The starting design was a 73-residue minibinder that laid two helices against its target, a DNA-binding MarR family transcriptional regulator from Herbiconiux. Every structure and binding outcome here was computed, and none was measured.

Target sequence: MLNDHAERLGSGDVLDALQEYLASRTALRRLIRAETELSDSAWNALVELRAEGEQGRSLTPKELASRLQLRSASITALIDKLVRLGHVDRTTSSVDRRGLSLSITDSGIEFIDRHDRAREPEQAVAARLDPTAAELVVRVLDELSSAAGRSFSAAE

Starting binder: SNEEREIEARQLIRRLRRQLRRLRRMLRRVERSGDDSESGRTIIAVLRFLIPLAEAPLAVAEEMLESIERARQ

Predicted structure:
């Protein structure tokens, strides 16, 4: 009873602050994406091609479409856009002239890195937490995830 | 358009700055209260986590606005 007012203000304010941060983070991501005119599918395509390139491999359009769960017409338009922007290269395999290979360019890699700049500071913040503080933060985030699931159900 | 992106960037920067001022006030208030319960320690840990998290997107948004303004020159 002694700390009801202070405790109520503190916990409710923390939840509001987290929601405000998440909304701001979402707004930033939309703003970055609008600047580049890339959809979520285009971003995911670059990430997939970068991962394959790190292993010395490329993907065909069919393989990329399968990974992104996109139809052939949709993947063609997406690839055309990424090539036009200079983020992806098409090459005809000298071994298999029927197939095209897709690979990420240096420009595409830089684009991914630029967008991940906000994520890097988040990782640095997490790395600086001592174990006791980290346990408390994880507990709060777990509770919020559970509460979000209940709120999303709307049956409450 | 570049004008819409500039307006959105400015709005985001203002929102983030307000959020940071609020977070810093909240942290100071909890610390001054002397609440060393588990609840108080948890709130402090979360606020000390959120403040640098909000500083990062603010820096990115400020850089974007500068880039947009420079392109208009």
């Amino acid at each position: 009873m002694l700390n009801d007012h202070a405790e109520r203000l503190g916990s409710g304010d923390v939840l509001d602050a987290l929601q405000e941060y998440l909304a701001s983070r979402t707004a930033l991501r939309r703003l970055i994406r609008a600047e580049t005119e890339l959809s979520d599918s285009a971003w995911n395509a670059l990430v997939e091609l970068r991962a394959e390139g790190e292993q010395g491999r490329s993907l065909t359009p069919k393989e990329l479409a399968s990974r992104l769960q996109l139809r052939s017409a949709s993947i063609t338009a997406l690839i055309d856009k990424l090539v036009r922007l200079g983020h992806v290269d098409r090459t005809t395999s000298s071994v298999d002239r029927r197939g095209l290979s897709l690979s990420i360019t240096d420009s595409g890699i830089e684009f991914i890195d630029r967008h991940d700049r906000a994520r890097e500071p988040e990782q640095a913040v997490a790395a600086r937490l001592d174990p006791t503080a980290a346990e408390l933060v994880v507990r709060v985030l777990d509770e919020l995830s559970s509460a979000a699931g209940r709120s999303f159900s709307a049956a409450e | 358009s570049n004008e819409e992106r500039e307006i959105e960037a400015r709005q985001l920067i203002r929102r983030l700055r307000r959020q940071l001022r609020r977070l810093r006030r909240m942290l100071r208030r909890v610390e001054r209260s002397g609440d060393d319960s588990e609840s108080g320690r948890t709130i402090i840990a979360v606020l000390r986590f959120l403040i640098p998290l909000a500083e990062a997107p603010l820096a990115v948004a400020e850089e974007m606005l500068e880039s947009i303004e420079r392109a208009r020159q």

The binder's first helix followed the target from Asp13 to Glu35, resting its Leu12 against the target's Ser24, Ala27 and Leu28. Its second helix set Val46, Phe49 and Leu53 into a largely hydrophobic surface that included the target's Val14, Tyr21, Val125 and Val137. Each mutant below changed the binder and was compared with the reference, the best design up to that point.

## Mutant 1

Arg15→Tyr with Glu38→Arg was a predicted loss for binding. Arg15, in the first helix, had only grazed the target's Ala23, Ser24 and Ala27, and tyrosine found no lasting contact. In the second helix, reversing the charge of Glu38 removed its salt bridge to the target's Arg139. Either mutation could have been responsible.

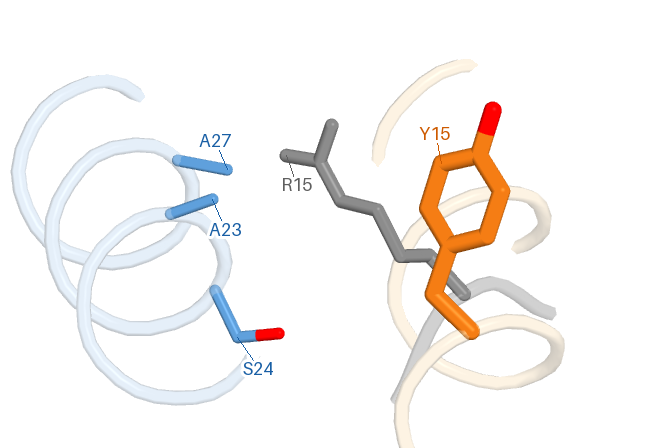
Arg15→Tyr by the target's Ala23, Ser24 and Ala27, with the old side chain gray, the new one orange and target residues blue. Each close-up shows one of several predicted models, with close polar atoms joined by dashes; the description keeps to bonds found in a majority of the models.

## Mutant 2

For Glu38→Lys with Ile43→Tyr, the predicted strength of binding persisted. Lys38 put a positive charge beside the target's Arg139, while Tyr43 kept isoleucine's contact with the target's Val14 and reached its Leu9. Either the Glu38 salt bridge was dispensable or new contacts offset its loss. The starting design remained the reference.

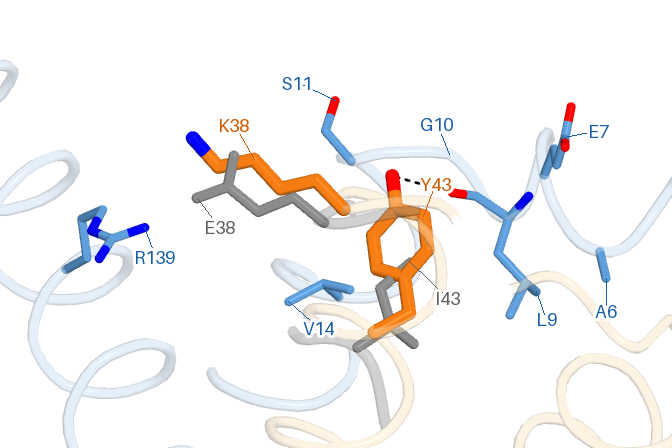
Ile43→Tyr and Glu38→Lys with the target's Leu9, Val14 and Arg139.

## Mutant 3

When Leu23→Trp and Arg41→Leu were applied, modelled binding stayed flat. Leu23 had just brushed the target's Ala17, whereas tryptophan lay against Ala17 and Tyr21 and hydrogen-bonded to Glu20. Position 41 remained marginal to the target's Leu136. The extra contacts brought no evident benefit, and neither mutation was kept.

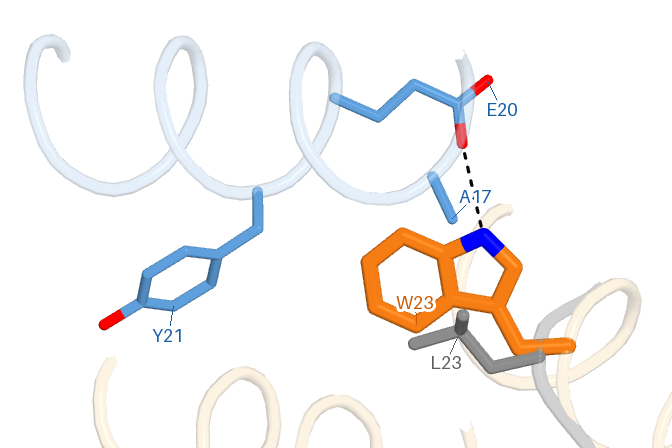
Leu23→Trp by the target's Ala17, Glu20 and Tyr21.

## Mutant 4

Ala9→Val with Ala45→Ser gave predicted binding on par with the reference. Valine, like alanine, only skimmed the target's Leu31. The more polar Ser45 gave up alanine's contacts with the target's Ala133 and Leu136, which suggested that these mattered little. The reference stood.

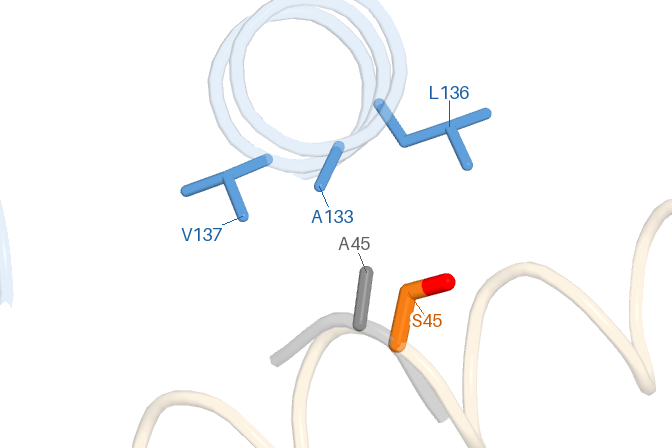
Ala45→Ser by the target's Ala133, Leu136 and Val137.

## Mutant 5

Ser39→Val with Leu53→Glu appeared to compromise predicted binding, and the mutant could not be placed reliably on the target. Ser39 had made no stable contact, but Leu53 had nestled among the target's Tyr21, Glu122 and Val125. Burying a carboxylate there, beside another glutamate, was the likelier problem.

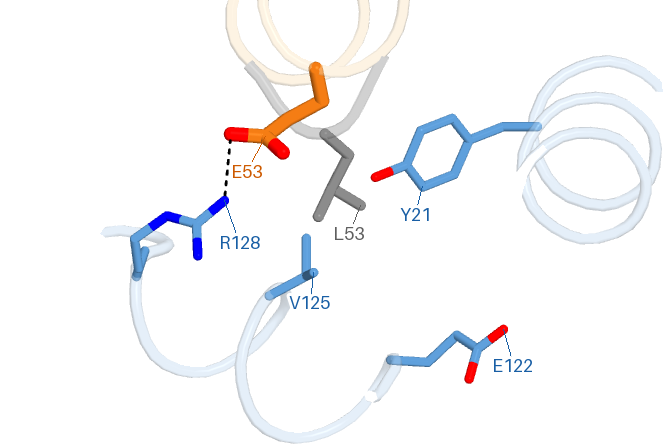
Leu53→Glu with the target's Tyr21, Glu122 and Val125.

## Mutant 6

Met26→Arg with Pro52→Phe made predicted binding stronger. Methionine had simply leaned on the target's Asp13, and arginine added a salt bridge to it. Proline had touched only the target's Val125, while the larger phenylalanine also covered Arg128 and Leu129. Replacing proline may have steadied the second helix too. Both mutations entered the new reference, though their shares of the gain were unclear.

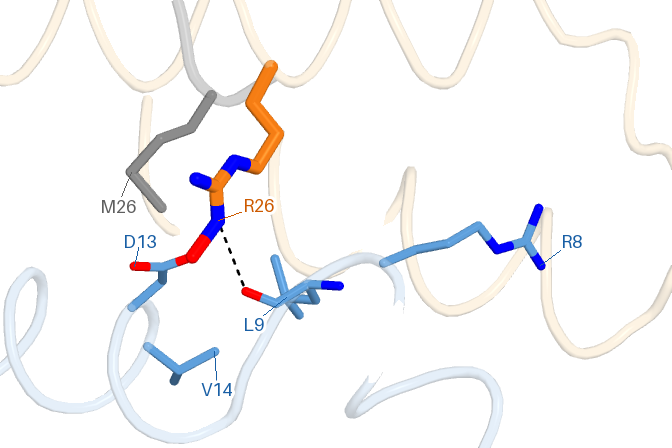
Met26→Arg by the target's Asp13 and Val14.

## Mutant 7

Ile43→Val with Glu55→Gln was a large predicted loss. Position 43 shifted from the target's His5 to its Gly10, and neutral Gln55 lost the salt bridge that glutamate had made with the target's Arg128. The binder's Glu8 and Arg15 also lost their salt bridges, so the damage may have spread beyond the mutated sites.

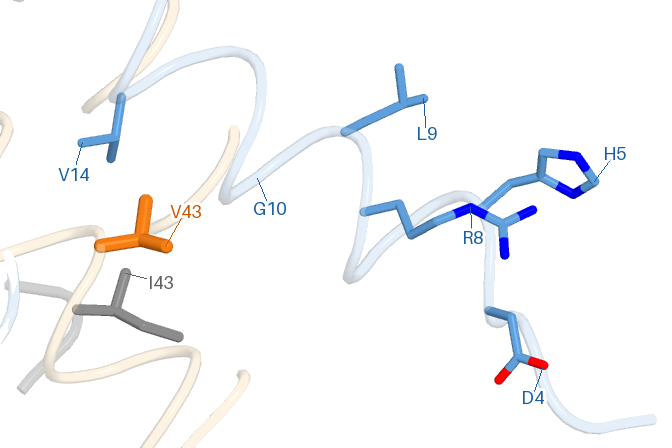
Ile43→Val near the target's His5, Gly10 and Val14.

## Mutant 8

For Asp35→Tyr with Leu53→Asn, predicted binding shrank sharply, and no trustworthy bound arrangement emerged. Asp35, in the loop between the helices, had paired with the target's Arg8, and Leu53 had sat against the target's Tyr21 and Val125. A second polar replacement faring poorly suggested that position 53 needed a hydrophobic side chain, although neither was tested alone.

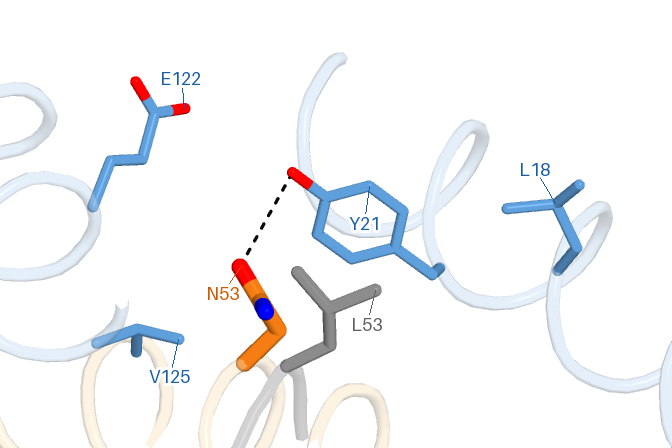
Leu53→Asn with the target's Leu18, Tyr21, Glu122 and Val125.

## Mutant 9

With Phe52→Gly and Glu63→Gln applied, modelled binding went far down. Glycine left little of the ring's contact with the target's Val125, Arg128 and Leu129, and it tends to loosen helices. Gln63 lost glutamate's salt bridge to the target's Arg117. Both mutations plausibly weakened the second helix's hold.

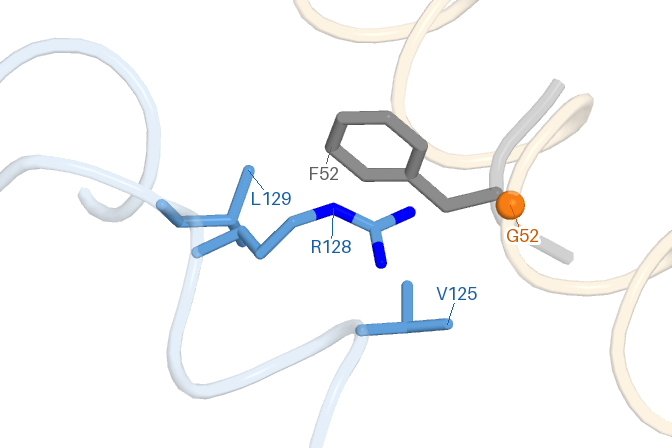
Phe52→Gly by the target's Val125, Arg128 and Leu129.

## Mutant 10

Pro57→His with Ser67→Glu was computed to bind more strongly than the reference. Proline had met the target's Tyr21, Ser24 and Pro121. Histidine kept Tyr21, reached Arg25 and Leu28, and hydrogen-bonded to Glu122, apparently suiting this partly polar pocket. Ser67 had no regular partner, whereas glutamate formed a salt bridge with the target's Arg117, despite lying near its like-charged Glu35. Both mutations were carried forward.

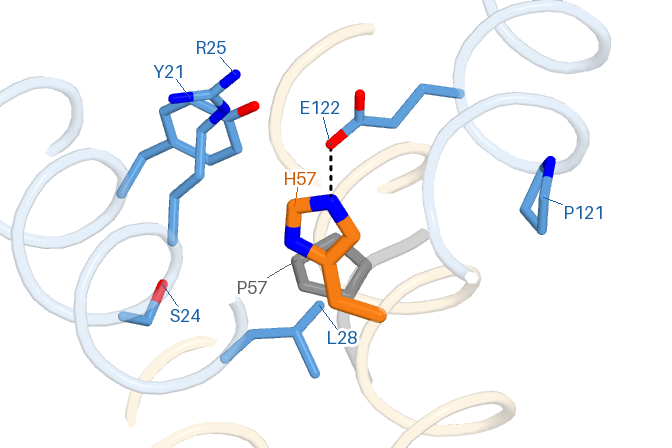
Pro57→His among the target's Tyr21, Arg25, Leu28 and Glu122.

## Mutant 11

Ala9→Glu with Ile43→Leu appeared neutral in the prediction. Glu9 touched the target's Leu31 as alanine had, and Leu43, like isoleucine, made only glancing contact with the target's Val14. Both positions seemed peripheral enough to absorb these mutations, and the reference was unchanged.

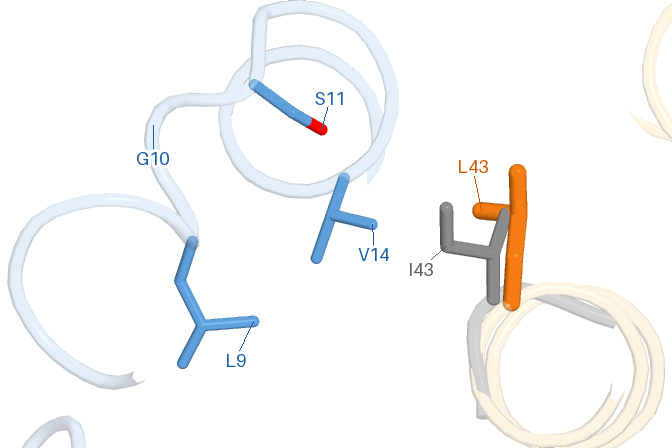
Ile43→Leu near the target's Leu9 and Val14.

## Mutant 12

Ser33→Ala with Val60→Glu made predicted binding weaker. Position 33 went from no stable contact to a faint one with the target's Glu7. Valine had rested on the target's Arg117 and Pro121, and glutamate gained a salt bridge to Arg117 but left Pro121. The charge pair probably did not repay the lost nonpolar contact.

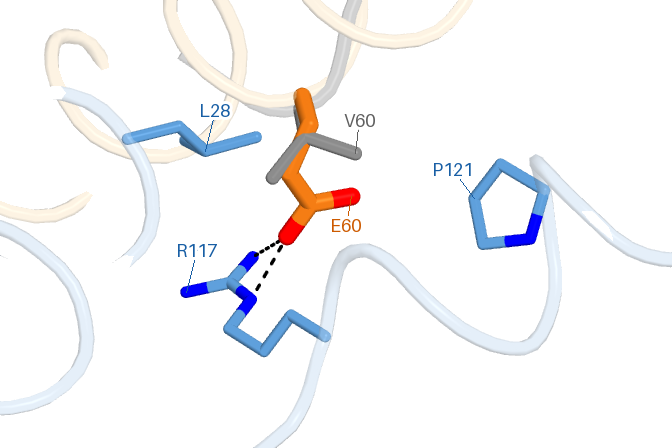
Val60→Glu by the target's Leu28, Arg117 and Pro121.

## Mutant 13

Val46→Thr with Ala61→Trp was a predicted gain for binding. Ala61 had made no lasting contact, but tryptophan spread over the target's Ala27, Leu28 and Leu31 and hydrogen-bonded to its Ser24. The binder shifted: position 46 moved from the target's Val140 to its Val14, and the binder's Leu12 left the patch that Trp61 now covered. The indole looked the likelier contributor, though it was not tested alone. This mutant became the reference.

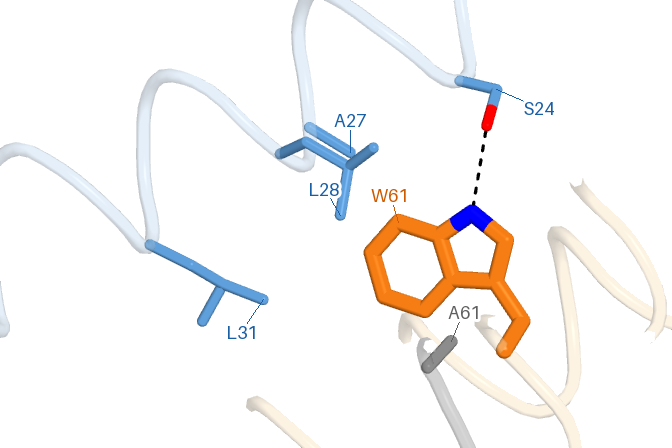
Ala61→Trp by the target's Ser24, Ala27, Leu28 and Leu31.

## Mutant 14

For Gln19→His with Val60→Asp, predicted binding fell steeply, and the model offered no dependable placement. Gln19 had lain against the target's Ala17 and Glu20, and Val60 against its Arg117 and Pro121. The result fitted the idea that an acid was unwelcome at position 60, but the bulkier histidine could also have interfered.

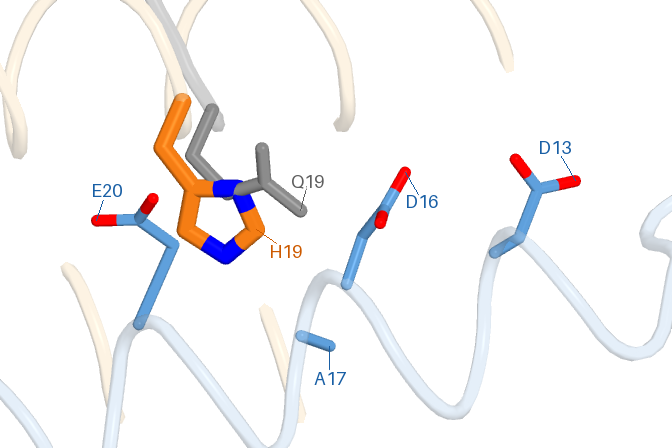
Gln19→His with the target's Asp16, Ala17 and Glu20.

## Mutant 15

When Arg15→Ala and Glu38→Ile were applied, modelled binding went down. Alanine could not keep arginine's salt bridge to the target's Glu20, nor isoleucine that of glutamate to the target's Arg139. Since mutant 2 had tolerated losing Glu38, Arg15 was the stronger suspect, although the reference had changed since then.

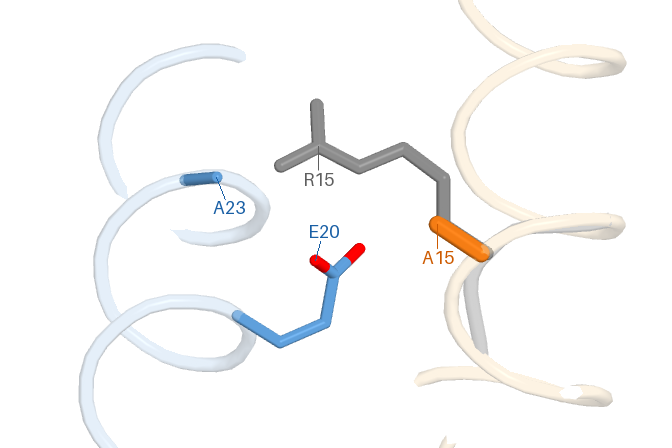
Arg15→Ala by the target's Glu20 and Ala23.

## Mutant 16

Arg41→His with Ile43→Pro was computed to bind far more weakly than the reference. Arg41 had only brushed the target's Leu136, and Ile43 its Leu9 and Val14. The binder took a different position, with His41 faintly touching the target's Arg8 and Pro43 its Leu9. Such light contacts did not explain the loss, but proline may have distorted the second helix.

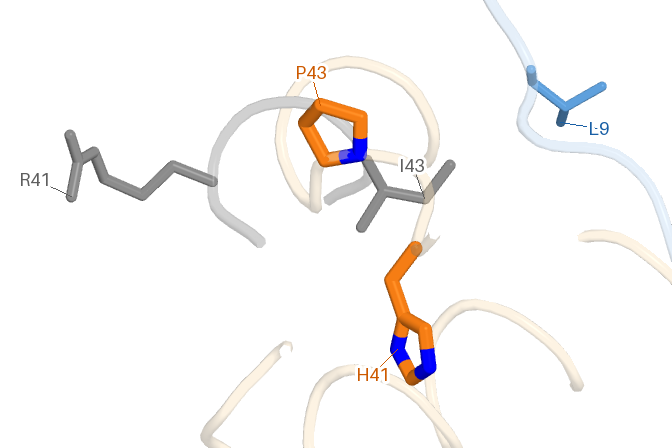
Ile43→Pro and Arg41→His near the target's Leu9, with the old binder laid onto the new pose.

## Best design and its interface

Mutant 13 was the best overall, with a confidently modelled interface and far stronger predicted binding than the starting design. It carried Met26→Arg, Val46→Thr, Pro52→Phe, Pro57→His, Ala61→Trp and Ser67→Glu.

Final binder: SNEEREIEARQLIRRLRRQLRRLRRRLRRVERSGDDSESGRTIIATLRFLIFLAEAHLAVWEEMLEEIERARQ

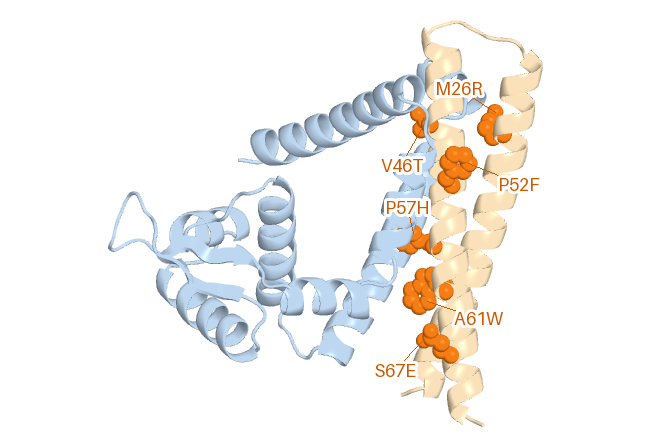
The whole final complex, with the target pale blue, the binder pale orange and side chains that differ from the start as orange spheres.

Because mutations came in pairs, preferences at single positions remained inferences. The predictions favored a hydrophobic face on the second helix, with Phe49, Leu50, Phe52 and Leu53 covering the target's Leu18, Tyr21, Val125, Leu129 and Val137. Further along, they favored a hydrogen-bonding ring at 57 near the target's Glu122, a small nonpolar residue at 60 on its Pro121, and a large aromatic at 61 over its Ala27, Leu28 and Leu31.

Around this core they favored complementary charges: binder arginines at 15 and 26 for the target's Glu20 and Asp13, and binder glutamates at 55 and 67 for its Arg128 and Arg117. Binder positions 9, 23 and 45 tolerated the changes tried. The predictions argued against polar residues at 53, acids at 60, and glycine at 52 or proline at 43 within the second helix.